The target is 5-formyltetrahydrofolate cyclo-ligase from Desulfonatronum.

Target sequence: MDKAALRRGLRVRREASAAAPAVHELIHHQVRGLPEWARILGGSRTVLVYLPLPGEVDTWPLIRELWGRGARTLAPCCCPERSGEMDFLEFQSADELVPGRYDILEPDRQICRLCAPRDADAVLVPALAFDRDGYRLGFGGGYYDRLLSRLDPHILAIGLTFHDTLLDRLPREAHDQPVRVVCTERETIRPQR

Starting nanobody, numbered sequentially along the chain: QVKLQESGGGLVQPGGSLRLSCASSVPISRFDIMGWYRQAPGKQRELVAGISSEGFTVYADSVKGRFTISRDDAKNTVFLQMNSLTTEDTAVYYCNANTYVGRIKTRYWGQGTQVTVSS

This is the structural model for those sequences.
Amino acid sequence: MDKAALRRGLRVRREASAAAPAVHELIHHQVRGLPEWARILGGSRTVLVYLPLPGEVDTWPLIRELWGRGARTLAPCCCPERSGEMDFLEFQSADELVPGRYDILEPDRQICRLCAPRDADAVLVPALAFDRDGYRLGFGGGYYDRLLSRLDPHILAIGLTFHDTLLDRLPREAHDQPVRVVCTERETIRPQR
Amino acid sequence: QVKLQESGGGLVQPGGSLRLSCASSVPISRFDIMGWYRQAPGKQRELVAGISSEGFTVYADSVKGRFTISRDDAKNTVFLQMNSLTTEDTAVYYCNANTYVGRIKTRYWGQGTQVTVSS
């Protein structure tokens, strides 16, 4: 199947779910039910987060919970010198975010500290879709494929998607790495690997 | 500059039908998604229906089975056929178009057309 056509269809599929606050709240409930999440909240842990765009699962309630429990959050910032790469900067409030390229919020490099993502305990992973084996269809830039290939394979990678964009099987390549957990508003999936 | 112009709104009795049109100043094949939102007084703007360039559709639960979205690329127009209208369908209806570059969605809005369902 043509990935570009698949992406366009998935963007349409998610529109109603993405517009419904109750759907996001149910997804947050699934994440909060993870024993691994409880361990993150109970210690001084570091989580790579994404800052949600329209159409994506809203991570703000999870980010605020992490802050309330003293966890560190790192958010992506586009690297101006190296196309296709992301830096990660620690931030502690929304006031530390500025518009970056394409008006996407990112941590302010003048005040936020650059941090190595490999030291994180967990990563929240966005995608247009996940399948039931934990593989993802991203947005075509390859940013999270590159990130995941560089992280410890034991990292708690949590995929966030809607039920309508959870598929039985996605196209995949030999080097793709699945996430460990996928949460939707209806279920939590722990693929066998 | 992208411009979207709605037409076909008006006053209709309960159980009646209307067909909304949204004409685009550029080819609608440039957009990844087109659709309709509506906003009733005192309420938030909500999705009504969407259609992809490949013809995949989505509908809000409240309109499913009654409304049909369609597109005509040759006319650069998207339509919303609204049947079995009720007073709860009274709202300003907005045409919406979206393009994506990676994660980034750019939205374009029409000015809106009033639909009033009343005895």

All structures and binding outcomes here were computed, with no affinity measurements behind them.

The first mutant put leucine in place of Ile104 in the nanobody's CDR3. The starting design, which served as the template, could not be placed reliably on the target, so the isoleucine had no known partners. Predicted affinity was essentially unchanged. The position of the mutant was just as uncertain, and the edit was not kept.

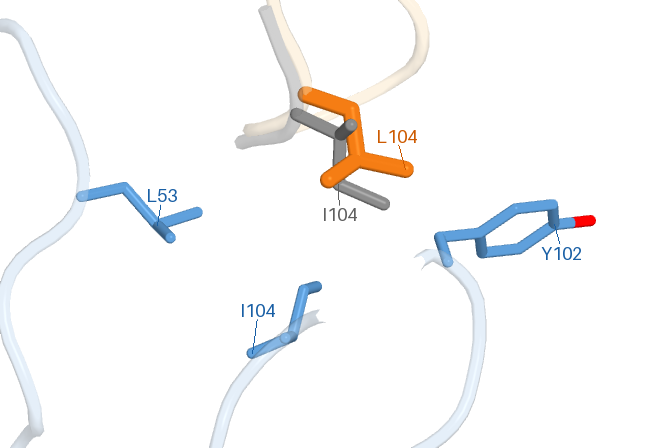
Leucine in place of binder Ile104 near target Leu53, Tyr102 and Ile104, with the old side chain gray, the new one orange and target residues blue. Here and below, any dashes link polar atoms that lie close in one sampled model; the description keeps to bonds found in a majority of the models.

Next came alanine in place of Tyr100 and threonine in place of Val101, two CDR3 residues with no assignable contacts. Predicted binding was weaker. There was still no dependable model of the complex to explain why, and the template stayed as it was.

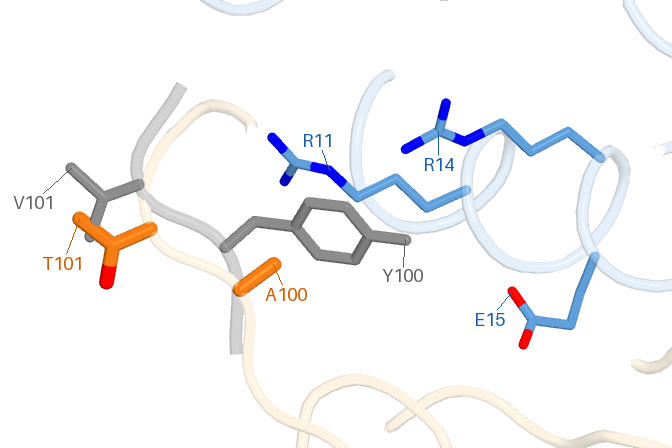
Alanine at binder position 100 and threonine at 101, with target Arg11, Arg14 and Glu15.

Leucine in place of Ile33 in CDR1 was paired with valine in place of Gly102 in CDR3, again with no contacts established for either. Predicted affinity decreased. The binding mode remained unresolved, leaving the cause unclear, and both edits were dropped.

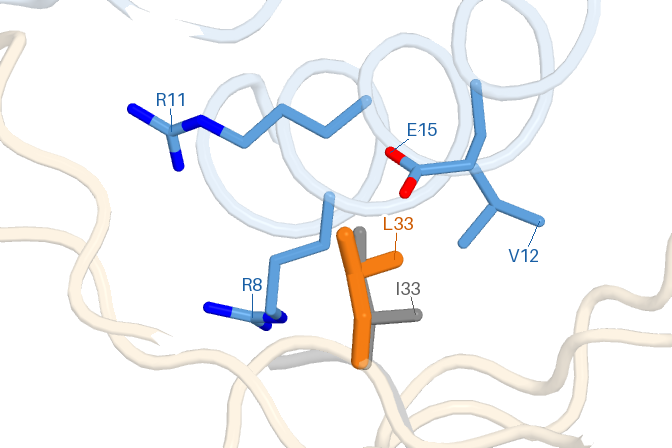
Leucine at binder position 33, with target Arg8, Arg11, Val12 and Glu15.

Another CDR3 mutant had lysine in place of Asn98 and glutamine in place of Lys105, neither of which had known partners. Predicted binding was much stronger, and this became the template. The nanobody now had a well-defined position, with Lys98 forming a salt bridge to Glu15 on a target helix, while Gln105 only grazed target Glu15 and Pro54. The pair effectively moved a positive charge along the loop, plausibly to where it could anchor the complex, though neither edit was tested alone.

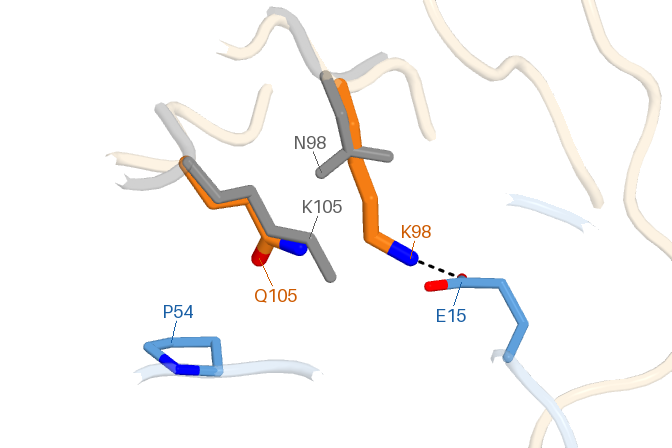
Lysine at binder position 98 and glutamine at 105, with target Glu15 and Pro54.

On this template, CDR2's Val58 rested against target Val12, and CDR3's Tyr100 lay against target Arg11. A mutant with phenylalanine in place of Val58 and glutamine in place of Tyr100 showed a large decrease in predicted affinity and was discarded. It no longer docked convincingly. The phenyl ring may have crowded the helix, or glutamine may have been a poor substitute for an aromatic face beside arginine.

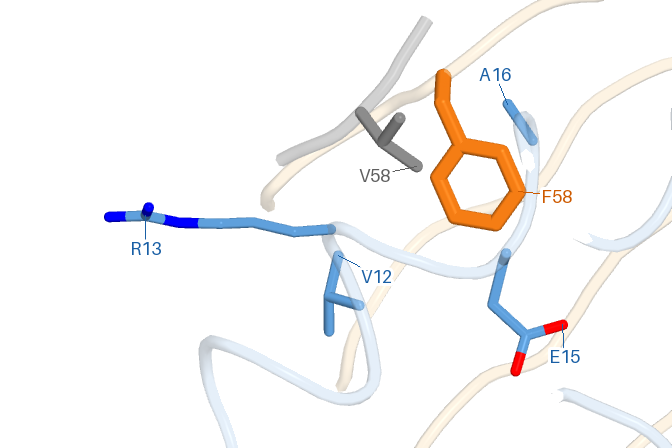
Phenylalanine at binder position 58, with target Val12, Arg13, Glu15 and Ala16.

Histidine in place of Val58 was then combined with tyrosine in place of Arg103. While the valine touched target Val12, this CDR3 arginine reached into the target's loops, where it hydrogen-bonded to the Leu51 backbone, leaned on Leu53 and Phe139, and formed a salt bridge with Glu56. Predicted binding was far weaker, and the template stood. The mutant had no trustworthy placement. Tyrosine cannot supply arginine's charge, which is a likely cause, but the histidine may have contributed.

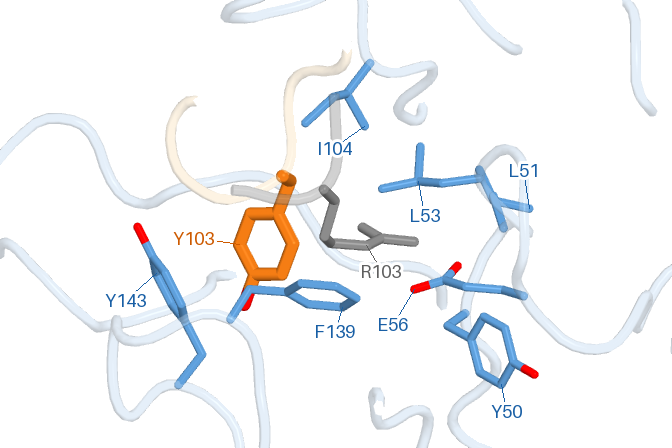
Tyrosine at binder position 103, with target residues including Leu51, Leu53, Glu56 and Phe139.

Serine in place of Arg30 changed a CDR1 residue that made no consistent contact with the target. Predicted affinity held about level, and the edit was not adopted. The serine also stayed clear of the target, suggesting that this position mattered little to the interface.

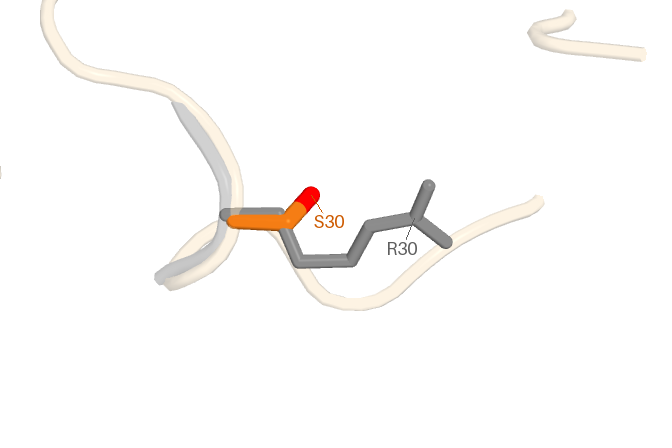
Serine at binder position 30, with no target residue near enough to be drawn.

The next mutant carried leucine in place of Gly102, whose backbone hydrogen-bonded to target Arg11, and lysine in place of Arg103, the partner of target Glu56 and its neighbors. Predicted affinity decreased sharply, so neither was kept. The defined binding mode was lost. Lysine retains the charge but lacks arginine's flat group of hydrogen-bond donors, while leucine adds bulk and restricts a backbone that glycine leaves flexible. Either could have unsettled the loop.

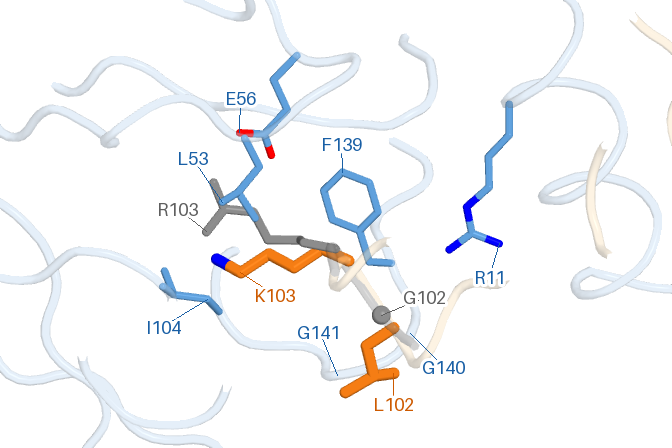
Leucine at binder position 102 and lysine at 103, with target residues including Arg11, Leu53, Glu56 and Phe139.

In CDR2, alanine in place of Ser53 removed a hydroxyl from a residue that hydrogen-bonded to target Arg8. Predicted binding was stronger, and the mutant became the template. Alanine made no lasting contact, and binder Ser52 eased away from target Val12. These losses do not explain the gain, although they suggest that the hydrogen bond was dispensable.

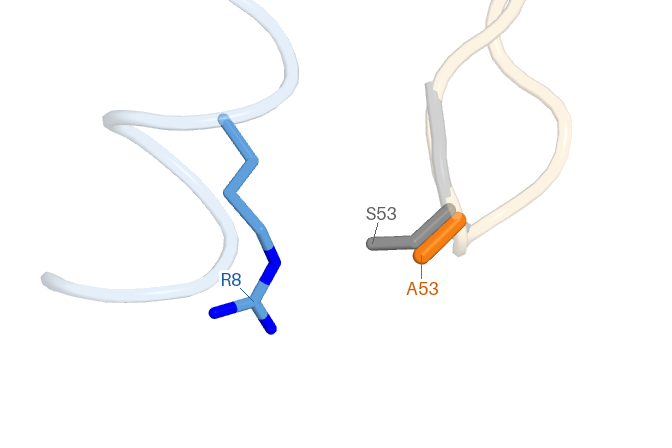
Alanine at binder position 53, with target Arg8.

Glutamate in place of Asp32 and tryptophan in place of Tyr100 enlarged two residues, the first a CDR1 side chain that just brushed target Arg8, the second lying against target Arg11. The result was much weaker predicted binding, and both edits were set aside. Yet Glu32 pressed against Arg8 and gained a salt bridge to Arg11, and Trp100 still lay on Arg11. The contacts offer no clear reason for the decline, and the new salt bridge was evidently no guarantee of improvement.

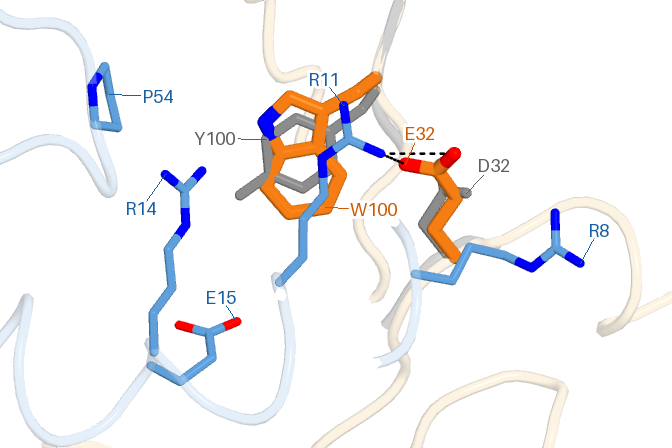
Glutamate at binder position 32 and tryptophan at 100, with target Arg8, Arg11, Arg14, Glu15 and Pro54.

Lysine in place of Ser52 was tried alone, at a CDR2 position in light contact with target Arg8 and Val12. Predicted affinity decreased steeply, and the serine stayed. The mutant could not be positioned with any certainty. A long side chain probably did not fit so close to the helix, and a positive charge beside Arg8 may have added repulsion.

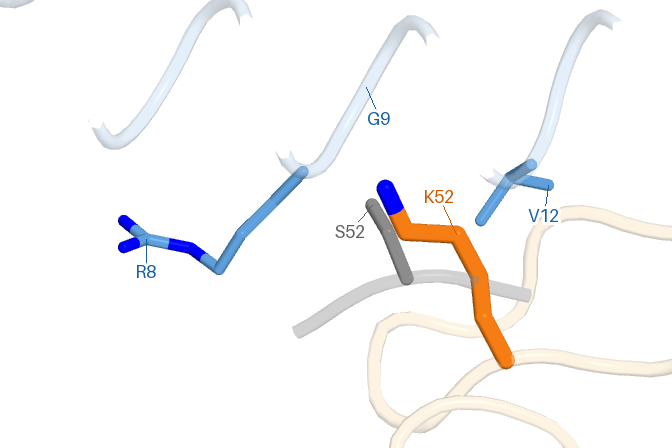
Lysine at binder position 52, with target Arg8, Gly9 and Val12.

A further mutant had asparagine in place of Met34, a CDR1 residue with no regular target contact, and valine in place of Phe56, which sat against target Gly9 from CDR2. Predicted affinity increased, and both edits entered the template. Asn34 remained out of contact, while Val56 met both Gly9 and Val12 of the target. Binder Glu54 lost its close packing on target Arg8 but still formed a salt bridge with it. The compact valine may have fitted the helix better, though an indirect effect of Asn34 could not be excluded.

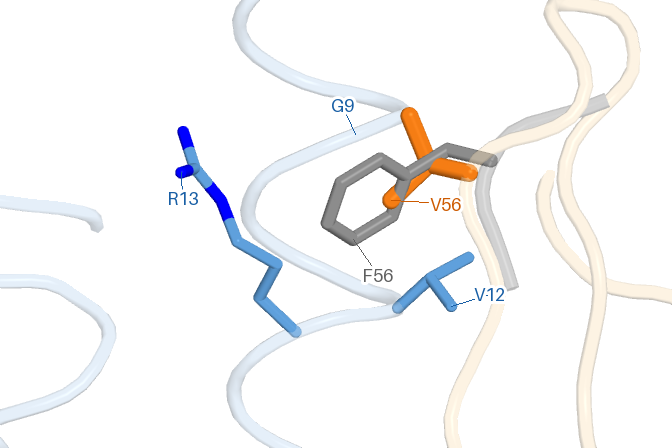
Valine at binder position 56, with target Gly9, Val12 and Arg13.

Tyrosine in place of Ile33 came together with isoleucine in place of Arg103. Ile33 had nestled among target Arg11, Val12 and Glu15, and Arg103 had held its network around target Glu56. Predicted binding was weaker, leaving the template unchanged. Tyr33 kept Val12 and Glu15 but lost Arg11. Ile103 made hydrophobic contact with target Leu53, Ile104 and Phe139, but gave up the salt bridge and the hydrogen bond to the Leu51 backbone. Nonpolar packing probably could not replace those polar links, although the tyrosine may have shared the blame.

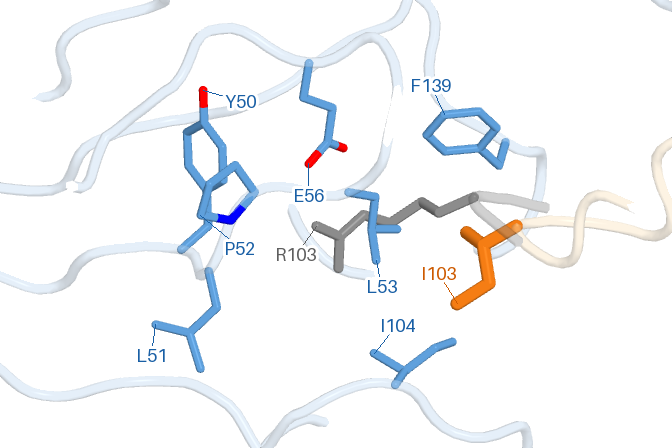
Isoleucine at binder position 103, with target residues including Leu51, Leu53, Glu56, Ile104 and Phe139.

Asparagine in place of Asp32 and glutamate in place of Tyr100 altered the binder residues resting on target Arg8 and Arg11, respectively. A large decrease in predicted affinity ruled the pair out. Asn32 only skimmed target Arg11 and Val12, while Glu100 formed salt bridges with target Arg11 and Arg14. Elsewhere, binder Gln105 gained a hydrogen bond to the backbone of target Pro54, and CDR2's contacts shifted, with Ser52 leaving target Arg8. Exposed salt bridges compete with water, so these may have been worth less than the original aspartate and aromatic ring.

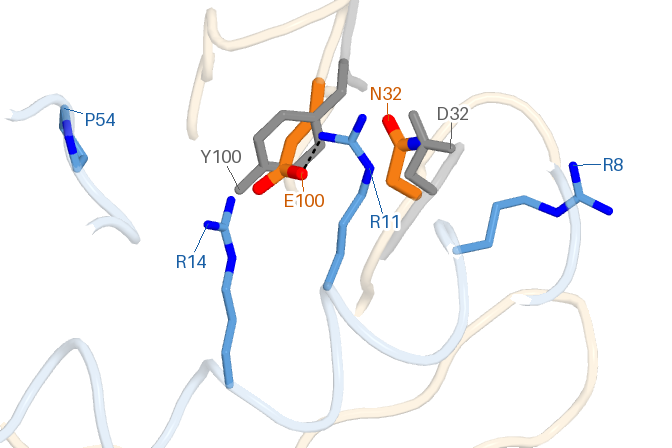
Asparagine at binder position 32 and glutamate at 100, with target Arg8, Arg11, Arg14 and Pro54.

Tyrosine in place of Val58 was joined by tryptophan in place of Ile104. The valine had touched target Val12 and Ala16, and the isoleucine had lain against the target's Tyr102 and Ile104. Predicted binding weakened greatly, and the mutant was rejected. Both rings kept those partners, with Tyr58 also reaching target Glu15 and Trp104 reaching target Asp103. However, the framework's Tyr37 lost its hydrogen bond to Glu15, and binder Ser52 moved from target Arg8 to Val12. The extra bulk may have nudged the nanobody out of its seat, consistent with the earlier mutants that had rings at position 58.

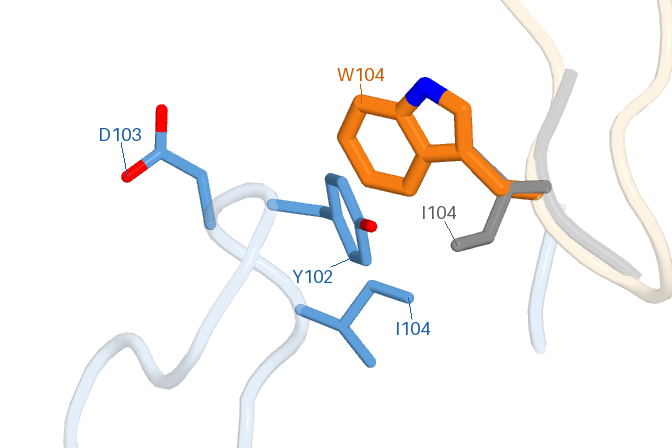
Tryptophan at binder position 104, with target Tyr102, Asp103 and Ile104.

Arginine in place of Glu54 reversed the charge of a CDR2 residue that touched target Ala5 and formed a salt bridge with target Arg8. Predicted affinity decreased markedly, and the glutamate was retained. Arg54 still touched Ala5, but the bridge was gone, and binder Asp32 and Ser52 lost their packing on Arg8 too. Like charges probably repelled each other and disrupted the cluster around that arginine.

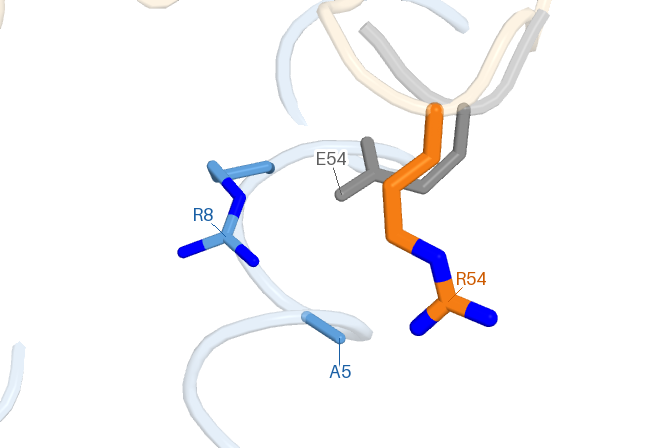
Arginine at binder position 54, with target Ala5 and Arg8.

Tyrosine in place of Asp32 and glutamine in place of Ser52 changed two residues that both rested on target Arg8. Predicted binding was much weaker, and the edits were not carried forward. No reliable complex emerged. Crowding beside the helix would fit the earlier result with lysine at position 52, though the loss of the aspartate may also have counted.

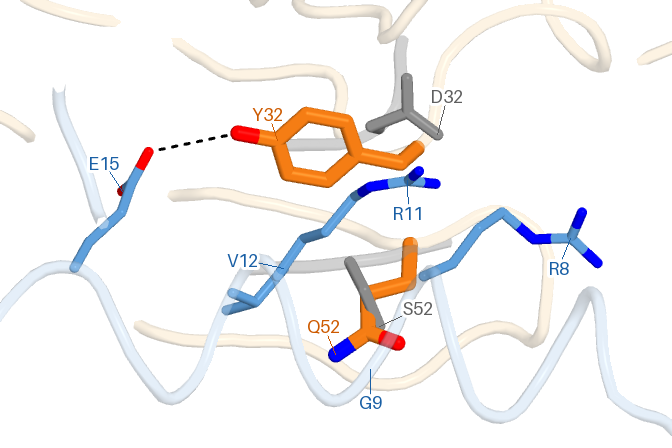
Tyrosine at binder position 32 and glutamine at 52, with target Arg8, Gly9, Arg11, Val12 and Glu15.

The best design overall was therefore the template carrying Asn34, Ala53, Val56, Lys98 and Gln105. It had a confidently modelled interface and far stronger predicted binding than the starting nanobody.

Final sequence: QVKLQESGGGLVQPGGSLRLSCASSVPISRFDINGWYRQAPGKQRELVAGISAEGVTVYADSVKGRFTISRDDAKNTVFLQMNSLTTEDTAVYYCNAKTYVGRIQTRYWGQGTQVTVSS

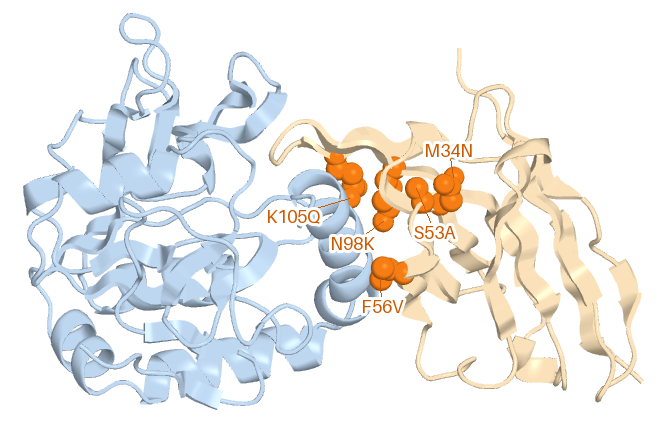
The final complex, with the target pale blue, the binder pale orange and side chains that differ from the start as orange spheres.

For this target, the predictions favor a binder that meets the charged residues of the helix from Ala5 to Ala16 with well-placed opposite charges. That means lysine at binder position 98 for target Glu15, supported by Tyr37's hydrogen bond, and glutamate at 54 for target Arg8, with Asp32 and a small Ser52 alongside. Compact hydrophobic side chains, namely the binder's Ile33, Leu47, Val56 and Val58, suit the helix surface around target Gly9, Val12 and Ala16.

In CDR3, the predictions favor tyrosine at 100 and glycine at 102 beside target Arg11, arginine at 103 for target Glu56 and the Leu51 backbone, and an aliphatic side chain at 104 against the target's Tyr102 and Ile104. These preferences are less certain because most were tested in paired edits. The clearest things to avoid are positive side chains at 52 or 54, next to target Arg8. Rings at 58 and replacements for Arg103 also accompanied weaker predicted binding every time, and extra contacts or salt bridges were no sure sign of a better design.